The target is a HicA-like toxin from Mycobacterium ostraviense, or possibly one domain of it, and the binder is a nanobody (VHH) of 126 residues.

Target sequence: MPKRTEVIKKIEDAAKNNGITFTFKRHGGNHDIYDLDGTMIPIERHRNLDPGYAEMVYKQCQGKLGRGWWR

Starting nanobody: QVQLQESGGGLVAAGGSLRLSCAASGNVSSILYTGWYRQAPGKERELVASILSDGDTYYADSVKGRFTISRDNAKNTVYLAMASLKPEDTAVYYCAALAMEYGEDDDDDPDFYKYWGQGTQVTVSS

This is the structural model for those sequences.
Amino acid sequence: MPKRTEVIKKIEDAAKNNGITFTFKRHGGNHDIYDLDGTMIPIERHRNLDPGYAEMVYKQCQGKLGRGWWR
Amino acid sequence: QVQLQESGGGLVAAGGSLRLSCAASGNVSSILYTGWYRQAPGKERELVASILSDGDTYYADSVKGRFTISRDNAKNTVYLAMASLKPEDTAVYYCAALAMEYGEDDDDDPDFYKYWGQGTQVTVSS
């Protein structure tokens, strides 16, 4: 049961380590939308994220952060 | 604008198998991933399995080795093959898809929408 803030922090740290930006872009209807080096990453606003959903978010990042980067 | 329709639920004895189907219609090219969720009475809805547009998959630990998600792109249908079913798998199963859609003004800022089917009951008797 990862917290949303932990998921965001993990992506932030990995982006920093890869020399790319990860920044909040805008609020969407049901998601906050982040920009990972030009890739839009939608993240639900729930305080706690389902572990499977968190992995889906990480997989959406792997084009910029590398295959399996979150492991 | 995506419509999802589940089918394949029912009553099955423990150890049995079922295959659920999730047929998508509408703007299916906008779908980024499709997932199967389940909700048992008194519990929160949980993601069971998902398949991304690139074919990558996820499984919850409770179903690994017993459930398989797959996609038939020609039919715009995602399947959940469930084997070795247990009474603990009893739940309403929901198909959901995340889609990226541009607004009617065709502006430069798309939004993301999750679409849900109406659910299909799976009951596993002991």
């Amino acid at each position: 049961m990862p917290k949303r803030t932990e998921v965001i922090k993990k992506i932030e740290d990995a982006a920093k380590n890869n020399g790319i930006t990860f920044t909040f872009k805008r609020h969407g209807g049901n998601h906050d939308i982040y920009d990972l080096d030009g890739t839009m990453i939608p993240i639900e606003r729930h305080r706690n994220l389902d572990p499977g959903y968190a992995e889906m978010v990480y997989k959406q990042c792997q084009g910029k952060l590398g295959r399996g980067w979150w492991r | 604008q995506v419509q999802l329709q589940e089918s394949g639920g029912g009553l099955v004895a423990a150890g049995g198998s079922l295959r659920l189907s999730c047929a998508a219609s509408g703007n299916v090219s906008s779908i980024l991933y499709t997932g199967w969720y389940r909700q048992a009475p008194g519990k929160e809805r949980e993601l069971v399995a998902s398949i991304l547009s690139d074919g990558d998959t996820y499984y919850a630990d409770s179903v690994k080795g017993r459930f398989t998600i797959s996609r038939d792109n020609a039919k715009n249908t995602v399947y959940l093959a469930m084997a070795s079913l247990k009474p603990e798998d009893t739940a309403v199963y929901y198909c959901a898809a995340l889609a990226m859609e541009y607004g009617e003004d065709d502006d430069d800022d798309p939004d993301f929408y999750k679409y849900w089917g109406q659910g299909t009951q799976v009951t596993v008797s002991s």

The site on the target has a helical part (P51, G52, Y53, E55, M56, K59 and Q60), with D50 in an adjoining loop, and a strand part (K25, R26, H31, I33, M40, P42 and E44). Numbering runs sequentially along each chain and follows no antibody scheme.

All structures and binding effects described here are predicted by computer, and none is measured in a laboratory. Each candidate makes one or more replacements in the current lead, the best nanobody so far, and is compared with it.

Q: What does L52F, in CDR2, do to the starting design?

A: Predicted affinity is essentially unchanged. The leucine lies against the target's M56 and K59. Phenylalanine keeps both and reaches Q60, while the nanobody's L47 picks up M56. The ring appears to fit, but the extra contact brings no clear benefit, so the starting design remains the current lead.

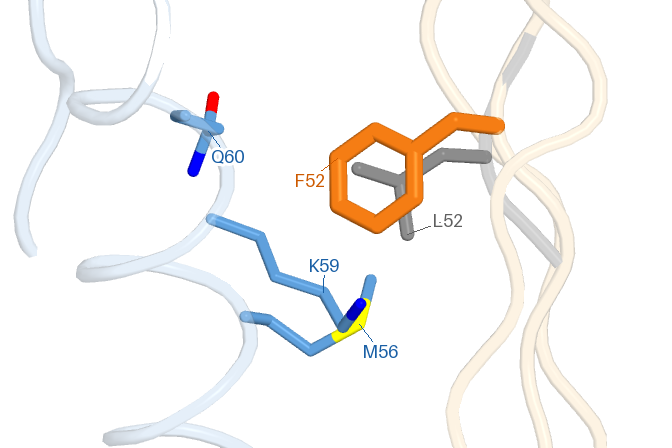
L52F beside target M56, K59 and Q60, with the old side chain in gray, the new one in orange and target residues in blue. Only one of the repeated predictions is pictured each time, with dashes for its possible hydrogen bonds; the discussion ignores those that don't recur across predictions.

Q: What happens when L52W is paired with D109Y in CDR3?

A: This candidate is expected to be a weaker binder. It cannot be placed reliably on the target, so its contacts are unknown. Tyrosine lacks the charge behind D109's salt bridge to target R26, and tryptophan may be too bulky beside target M56 and K59. Either could be responsible.

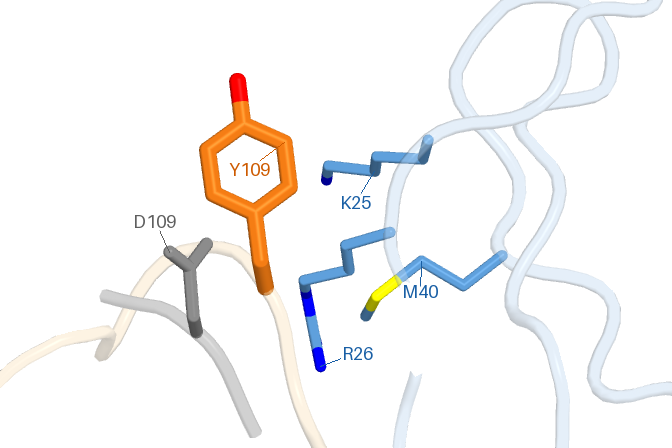
D109Y with target K25, R26 and M40, the candidate overlaid on the earlier design's pose.

Q: How does L32F, in CDR1, fare?

A: It comes out far behind in the prediction, with no dependable binding pose. L32 only grazes the target's Q60, so its contacts do not explain such a large loss. Perhaps the ring disturbs the shape of the loop.

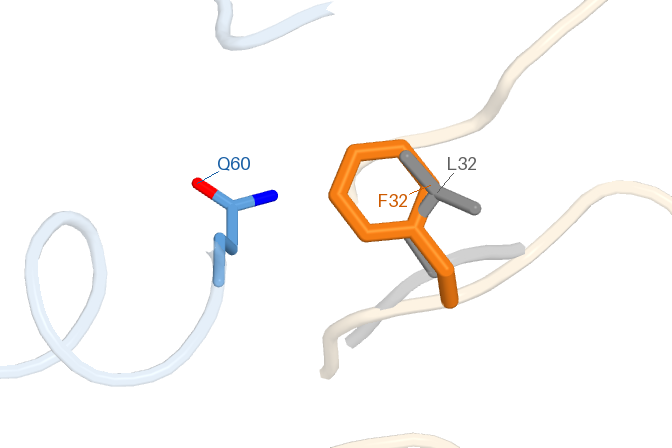
L32F and target Q60, the candidate overlaid on the earlier design's pose.

Q: What comes of combining Y58F in CDR2 with L98V and D111S in CDR3?

A: The modelled interface improves, and all three replacements pass into the current lead. The nanobody shifts on the target. F58, without the tyrosine hydroxyl, keeps target G52 and E55 and adds P51. V98 settles against target Y53 and M56, whereas leucine only skimmed H31, P42 and Q60. S111 gives up the aspartate's contact with target G28 and its hydrogen bond to the G29 backbone.

In the new pose, the nanobody's L32 meets target M56, and its Y33 leaves M56 to lie against G52 and hydrogen-bond to D50. Better nonpolar packing on the helix is a plausible reason for the gain, but no single replacement can be credited.

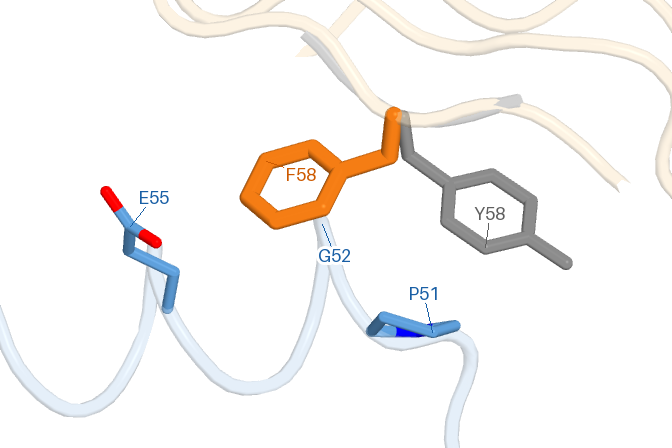
Y58F with target P51, G52 and E55, the old binder overlaid on the new pose.

Q: And if S50N, in CDR2, is made together with F58I and V98R?

A: Predicted affinity decreases. N50 makes fuller contact with target G52 than serine does, but I58 loses that residue. R98 forms a salt bridge with target E44 in place of valine's packing against Y53 and M56, and the nanobody's D109 loses its bridge to target K25. The new charge pair may not repay these losses, though the three effects cannot be separated.

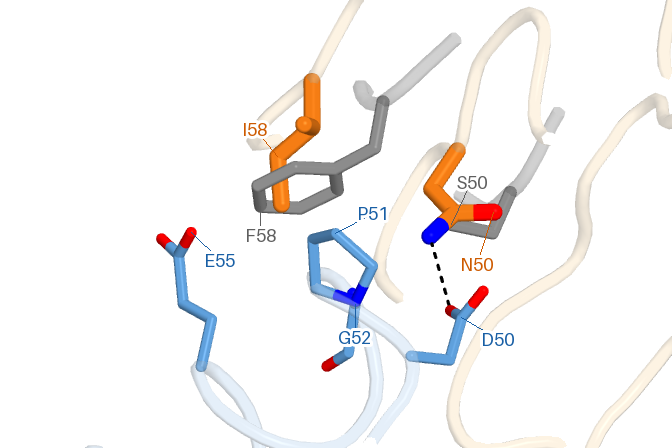
F58I and S50N beside target D50, P51, G52 and E55.

Q: What is the effect of K114W, in CDR3?

A: The candidate is expected to be a stronger binder and becomes the current lead. Lysine forms a salt bridge with the target's E44. Tryptophan hydrogen-bonds to that same glutamate and also rests against target Y53. Its indole offers both a hydrogen-bond donor and a broad nonpolar face, which probably outweighs the loss of the charge pair and of the bond from the nanobody's Y33 to target D50.

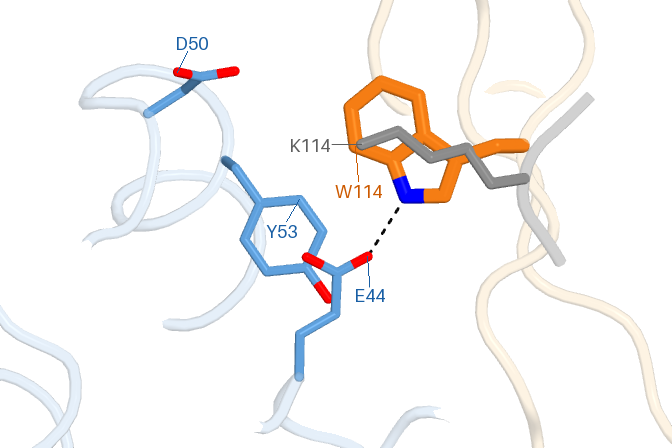
K114W among target E44, D50 and Y53.

Q: Where does D107E, in CDR3, leave the design?

A: Far behind the current lead in the prediction. The aspartate only brushes target R26, and the glutamate has no lasting contact with the target. The charge is the same and little contact is lost, so the interface offers no clear explanation for a drop this large.

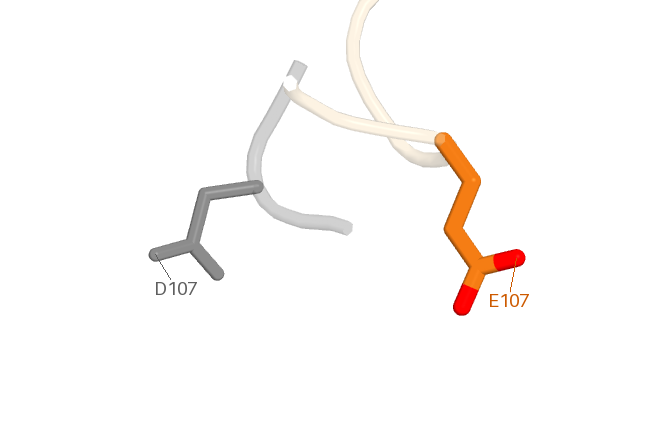
D107E, the old binder overlaid on the new pose, with no target residue near enough to draw.

Q: What follows from L32F together with D54H in CDR2?

A: The modelled interface deteriorates sharply, and the pose becomes uncertain. In the current lead, L32 lies against target M56 and D54 forms a salt bridge with target K59. Histidine, mostly neutral, would be a poor partner for that lysine. However, L32F has already done badly alone, so the cost of D54H is unknown.

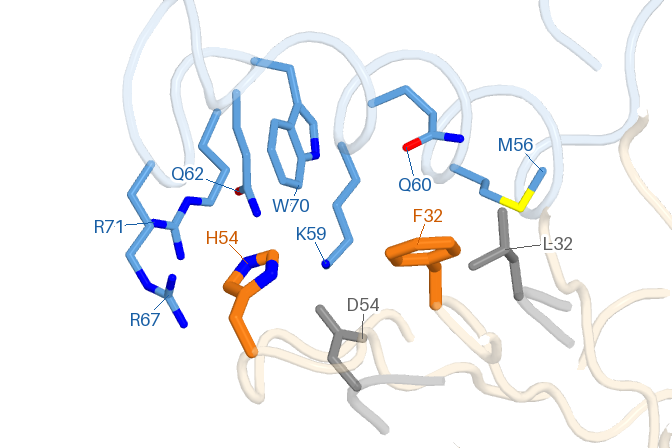
L32F and D54H with target M56, K59, Q60, Q62, R67, W70 and R71.

Q: How do L52F, D54T and D109E perform as a set?

A: Predicted affinity decreases steeply, and no trustworthy complex emerges. Threonine cannot keep D54's salt bridge to target K59, and glutamate lengthens the side chain that pairs with target R26. L52F made little difference earlier, but the pose has since moved, and the leucine now touches target E55 as well as M56 and K59. Any of the three could contribute.

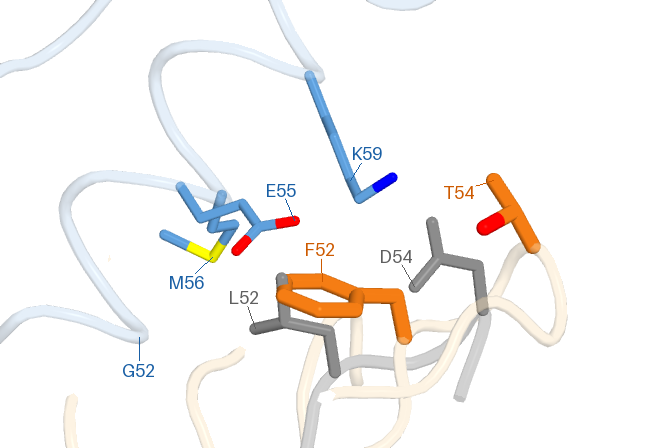
L52F and D54T beside target G52, E55, M56 and K59.

Q: What does F58L do on its own?

A: It comes out behind in the prediction. Phenylalanine covers the target's P51, G52 and E55, while leucine only just reaches G52. Nearby contacts rearrange too, with the nanobody's L47 losing target D50 and its L52 losing E55. Glycine has no side chain and leaves a flat patch on the helix, which a ring probably covers better than a branched chain does.

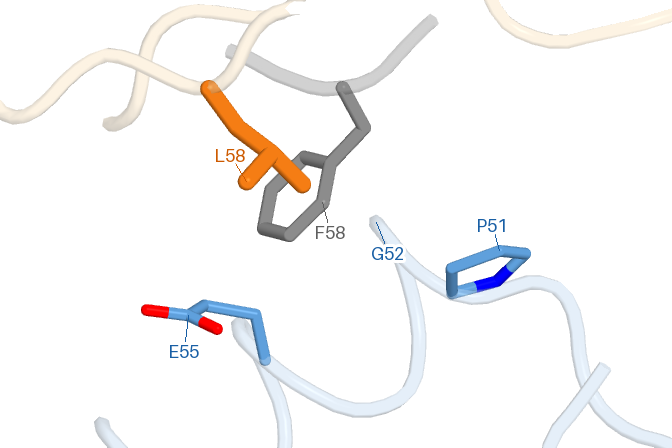
F58L against target P51, G52 and E55.

Q: What about L32I?

A: This candidate is expected to be a much weaker binder, and its placement on the target is unreliable. Isoleucine matches leucine in size and nonpolar character but branches closer to the backbone. Taken with L32F, this suggests that leucine's particular shape matters, either for meeting target M56 or for supporting CDR1.

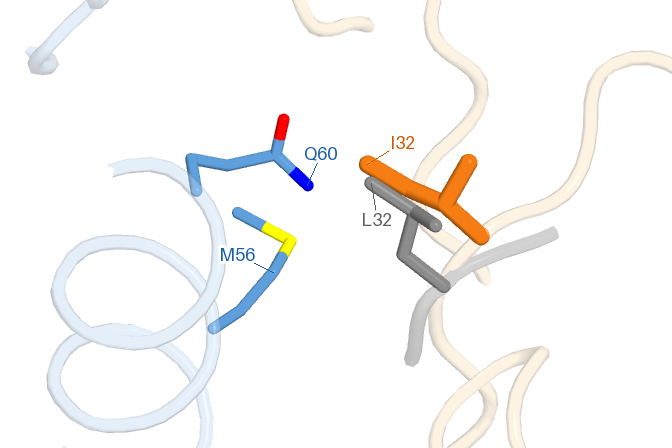
L32I near target M56 and Q60.

Q: What results from F58M with D108S in CDR3?

A: The modelled interface deteriorates. Methionine retains target P51 but loses G52 and E55. S108 lightly touches target M40, where the aspartate has no stable contact. The surrounding rearrangement matches that of F58L, which points to the missing ring as the likelier cause, although D108S is not tested alone.

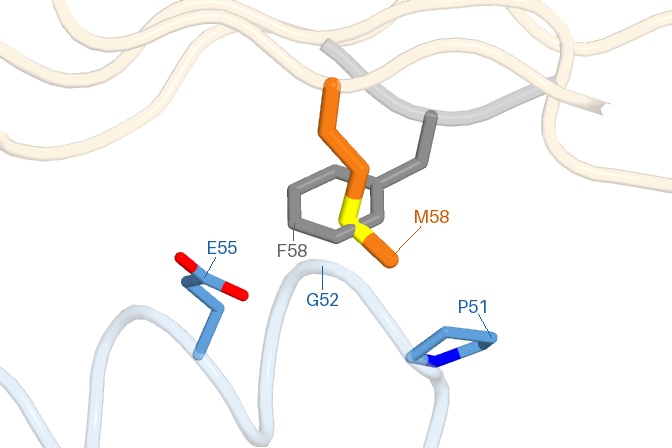
F58M against target P51, G52 and E55.

Q: How does the design respond to V98F and S111G?

A: Predicted affinity increases greatly, and both replacements are carried into the current lead. F98 keeps valine's contacts with target Y53 and M56 and extends to P42, linking the helical and strand parts of the site. G111 gives up serine's hydrogen bond to target H31 and has no persistent contact of its own.

The nanobody's F112 leaves target Y53 and M56 and gains I33, its L32 reaches Q60, and its Y33 regains the hydrogen bond to D50. The new ring probably fills the nonpolar space more fully, and glycine may let CDR3 adjust around it, but their shares of the gain are unknown.

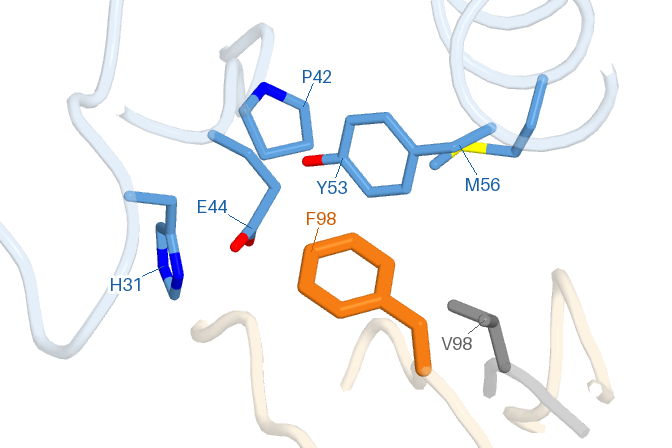
V98F among target H31, P42, E44, Y53 and M56.

Q: What happens with L32Y, L52F and F58H together?

A: The candidate falls far behind in the prediction, and the pose moves. Y32 keeps target M56 but loses Q60, while F52 adds target G52 to the leucine's contacts. H58 hydrogen-bonds to target E55 but no longer lies across the P51, G52 and E55 patch. The nanobody's Y33 also loses target D50 and Y53. The result fits the earlier losses at positions 32 and 58, without singling out either.

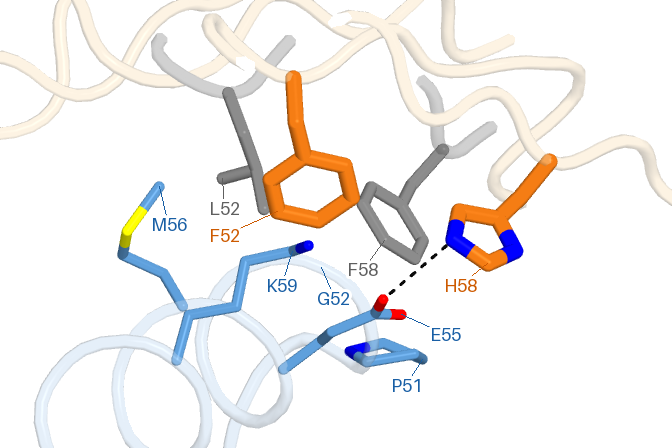
L52F and F58H beside target P51, G52, E55, M56 and K59.

Q: What is the outcome of F58K with W114R?

A: A much weaker binder is expected, and no reliable pose is found. In principle, the new positive charges could pair with the target's E55 and E44. Yet they displace the rings that cover target P51 and G52, and target Y53, respectively. Losing that packing plausibly costs more than the charges can offer.

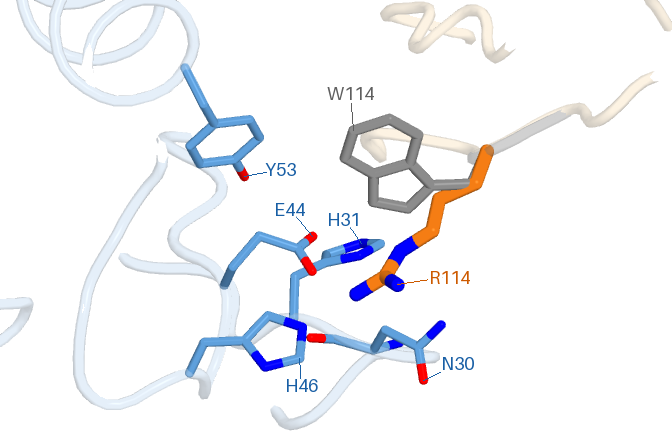
W114R with target N30, H31, E44, H46 and Y53, the candidate overlaid on the earlier design's pose.

Q: How does L52R compare with the current lead?

A: Predicted affinity decreases markedly, with the binding pose left in doubt. Leucine sits against the target's E55, M56 and K59. Arginine might reach E55, but it would also bring a positive charge next to K59 and the nonpolar M56, which may be why it suits this position poorly.

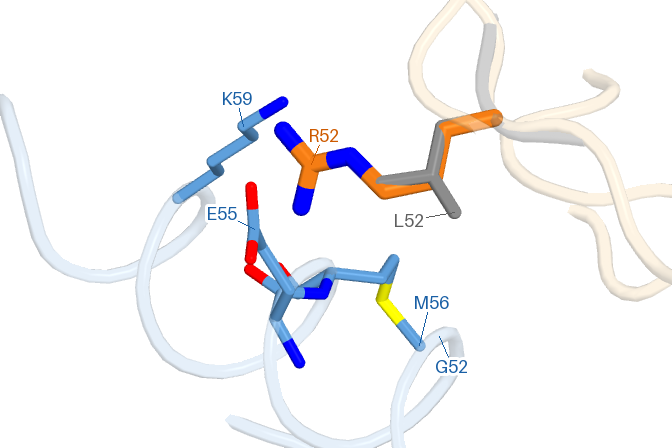
L52R with target G52, E55, M56 and K59, the candidate overlaid on the earlier design's pose.

Q: What does Y33E, in CDR1, bring?

A: The modelled interface deteriorates severely, and the nanobody cannot be positioned with confidence. Tyrosine hydrogen-bonds to target D50 and lies against G52 and Y53. Glutamate removes the ring and would set a negative charge near that aspartate, so lost packing and repulsion probably both contribute.

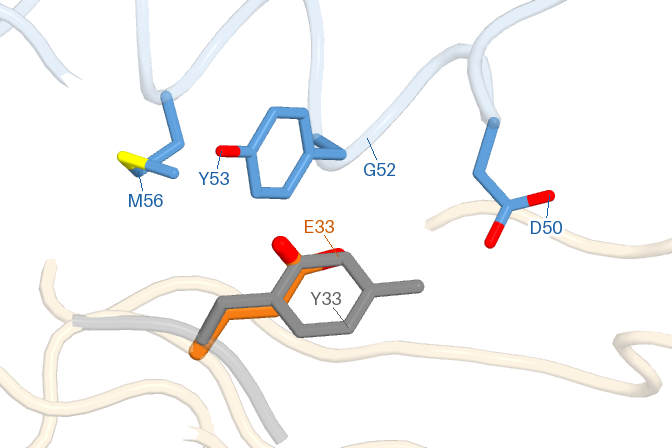
Y33E with target D50, G52, Y53 and M56, the candidate overlaid on the earlier design's pose.

The best design overall is the one reached with V98F and S111G. Relative to the start, it carries Y58F, L98F, D111G and K114W. It is expected to be a much stronger binder than the starting nanobody, and its interface is predicted with confidence.

Final nanobody: QVQLQESGGGLVAAGGSLRLSCAASGNVSSILYTGWYRQAPGKERELVASILSDGDTFYADSVKGRFTISRDNAKNTVYLAMASLKPEDTAVYYCAAFAMEYGEDDDDDPGFYWYWGQGTQVTVSS

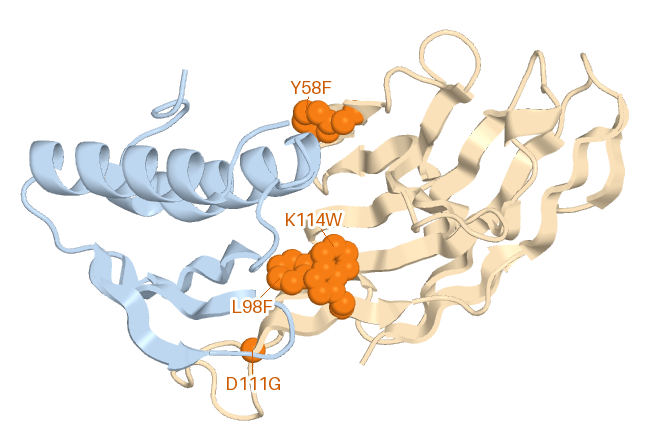
The whole final complex, with the target in pale blue, the binder in pale orange and the side chains that differ from the start as orange spheres.

Against this target, the predictions favor aromatic side chains across the middle of the site. The nanobody's F58 covers target P51, G52 and E55, its F98 spans P42, Y53 and M56, and its F112 lies over H31, I33, M40 and P42. Beside the target's acidic residues, rings that can donate a hydrogen bond do well, with Y33 at target D50 and W114 at target E44. The framework's Y37 also bonds to D50.

Around target M56, the predictions favor keeping leucine at nanobody positions 32 and 52, although phenylalanine at 52 is tolerated in the starting design. At the edges, the nanobody's D54 and D56 pair with target K59 and its D109 with target K25, though none is tested alone. Position 111 needs no side chain in the best design.

The predictions argue against reshaping L32, giving up the phenyl ring at 58, or putting charges at 33 and 52. Candidates that swap packing at 98 or 114 for arginine also fall behind, though each carries other replacements. Even a conservative change with little target contact, such as D107E, can sharply lower predicted affinity.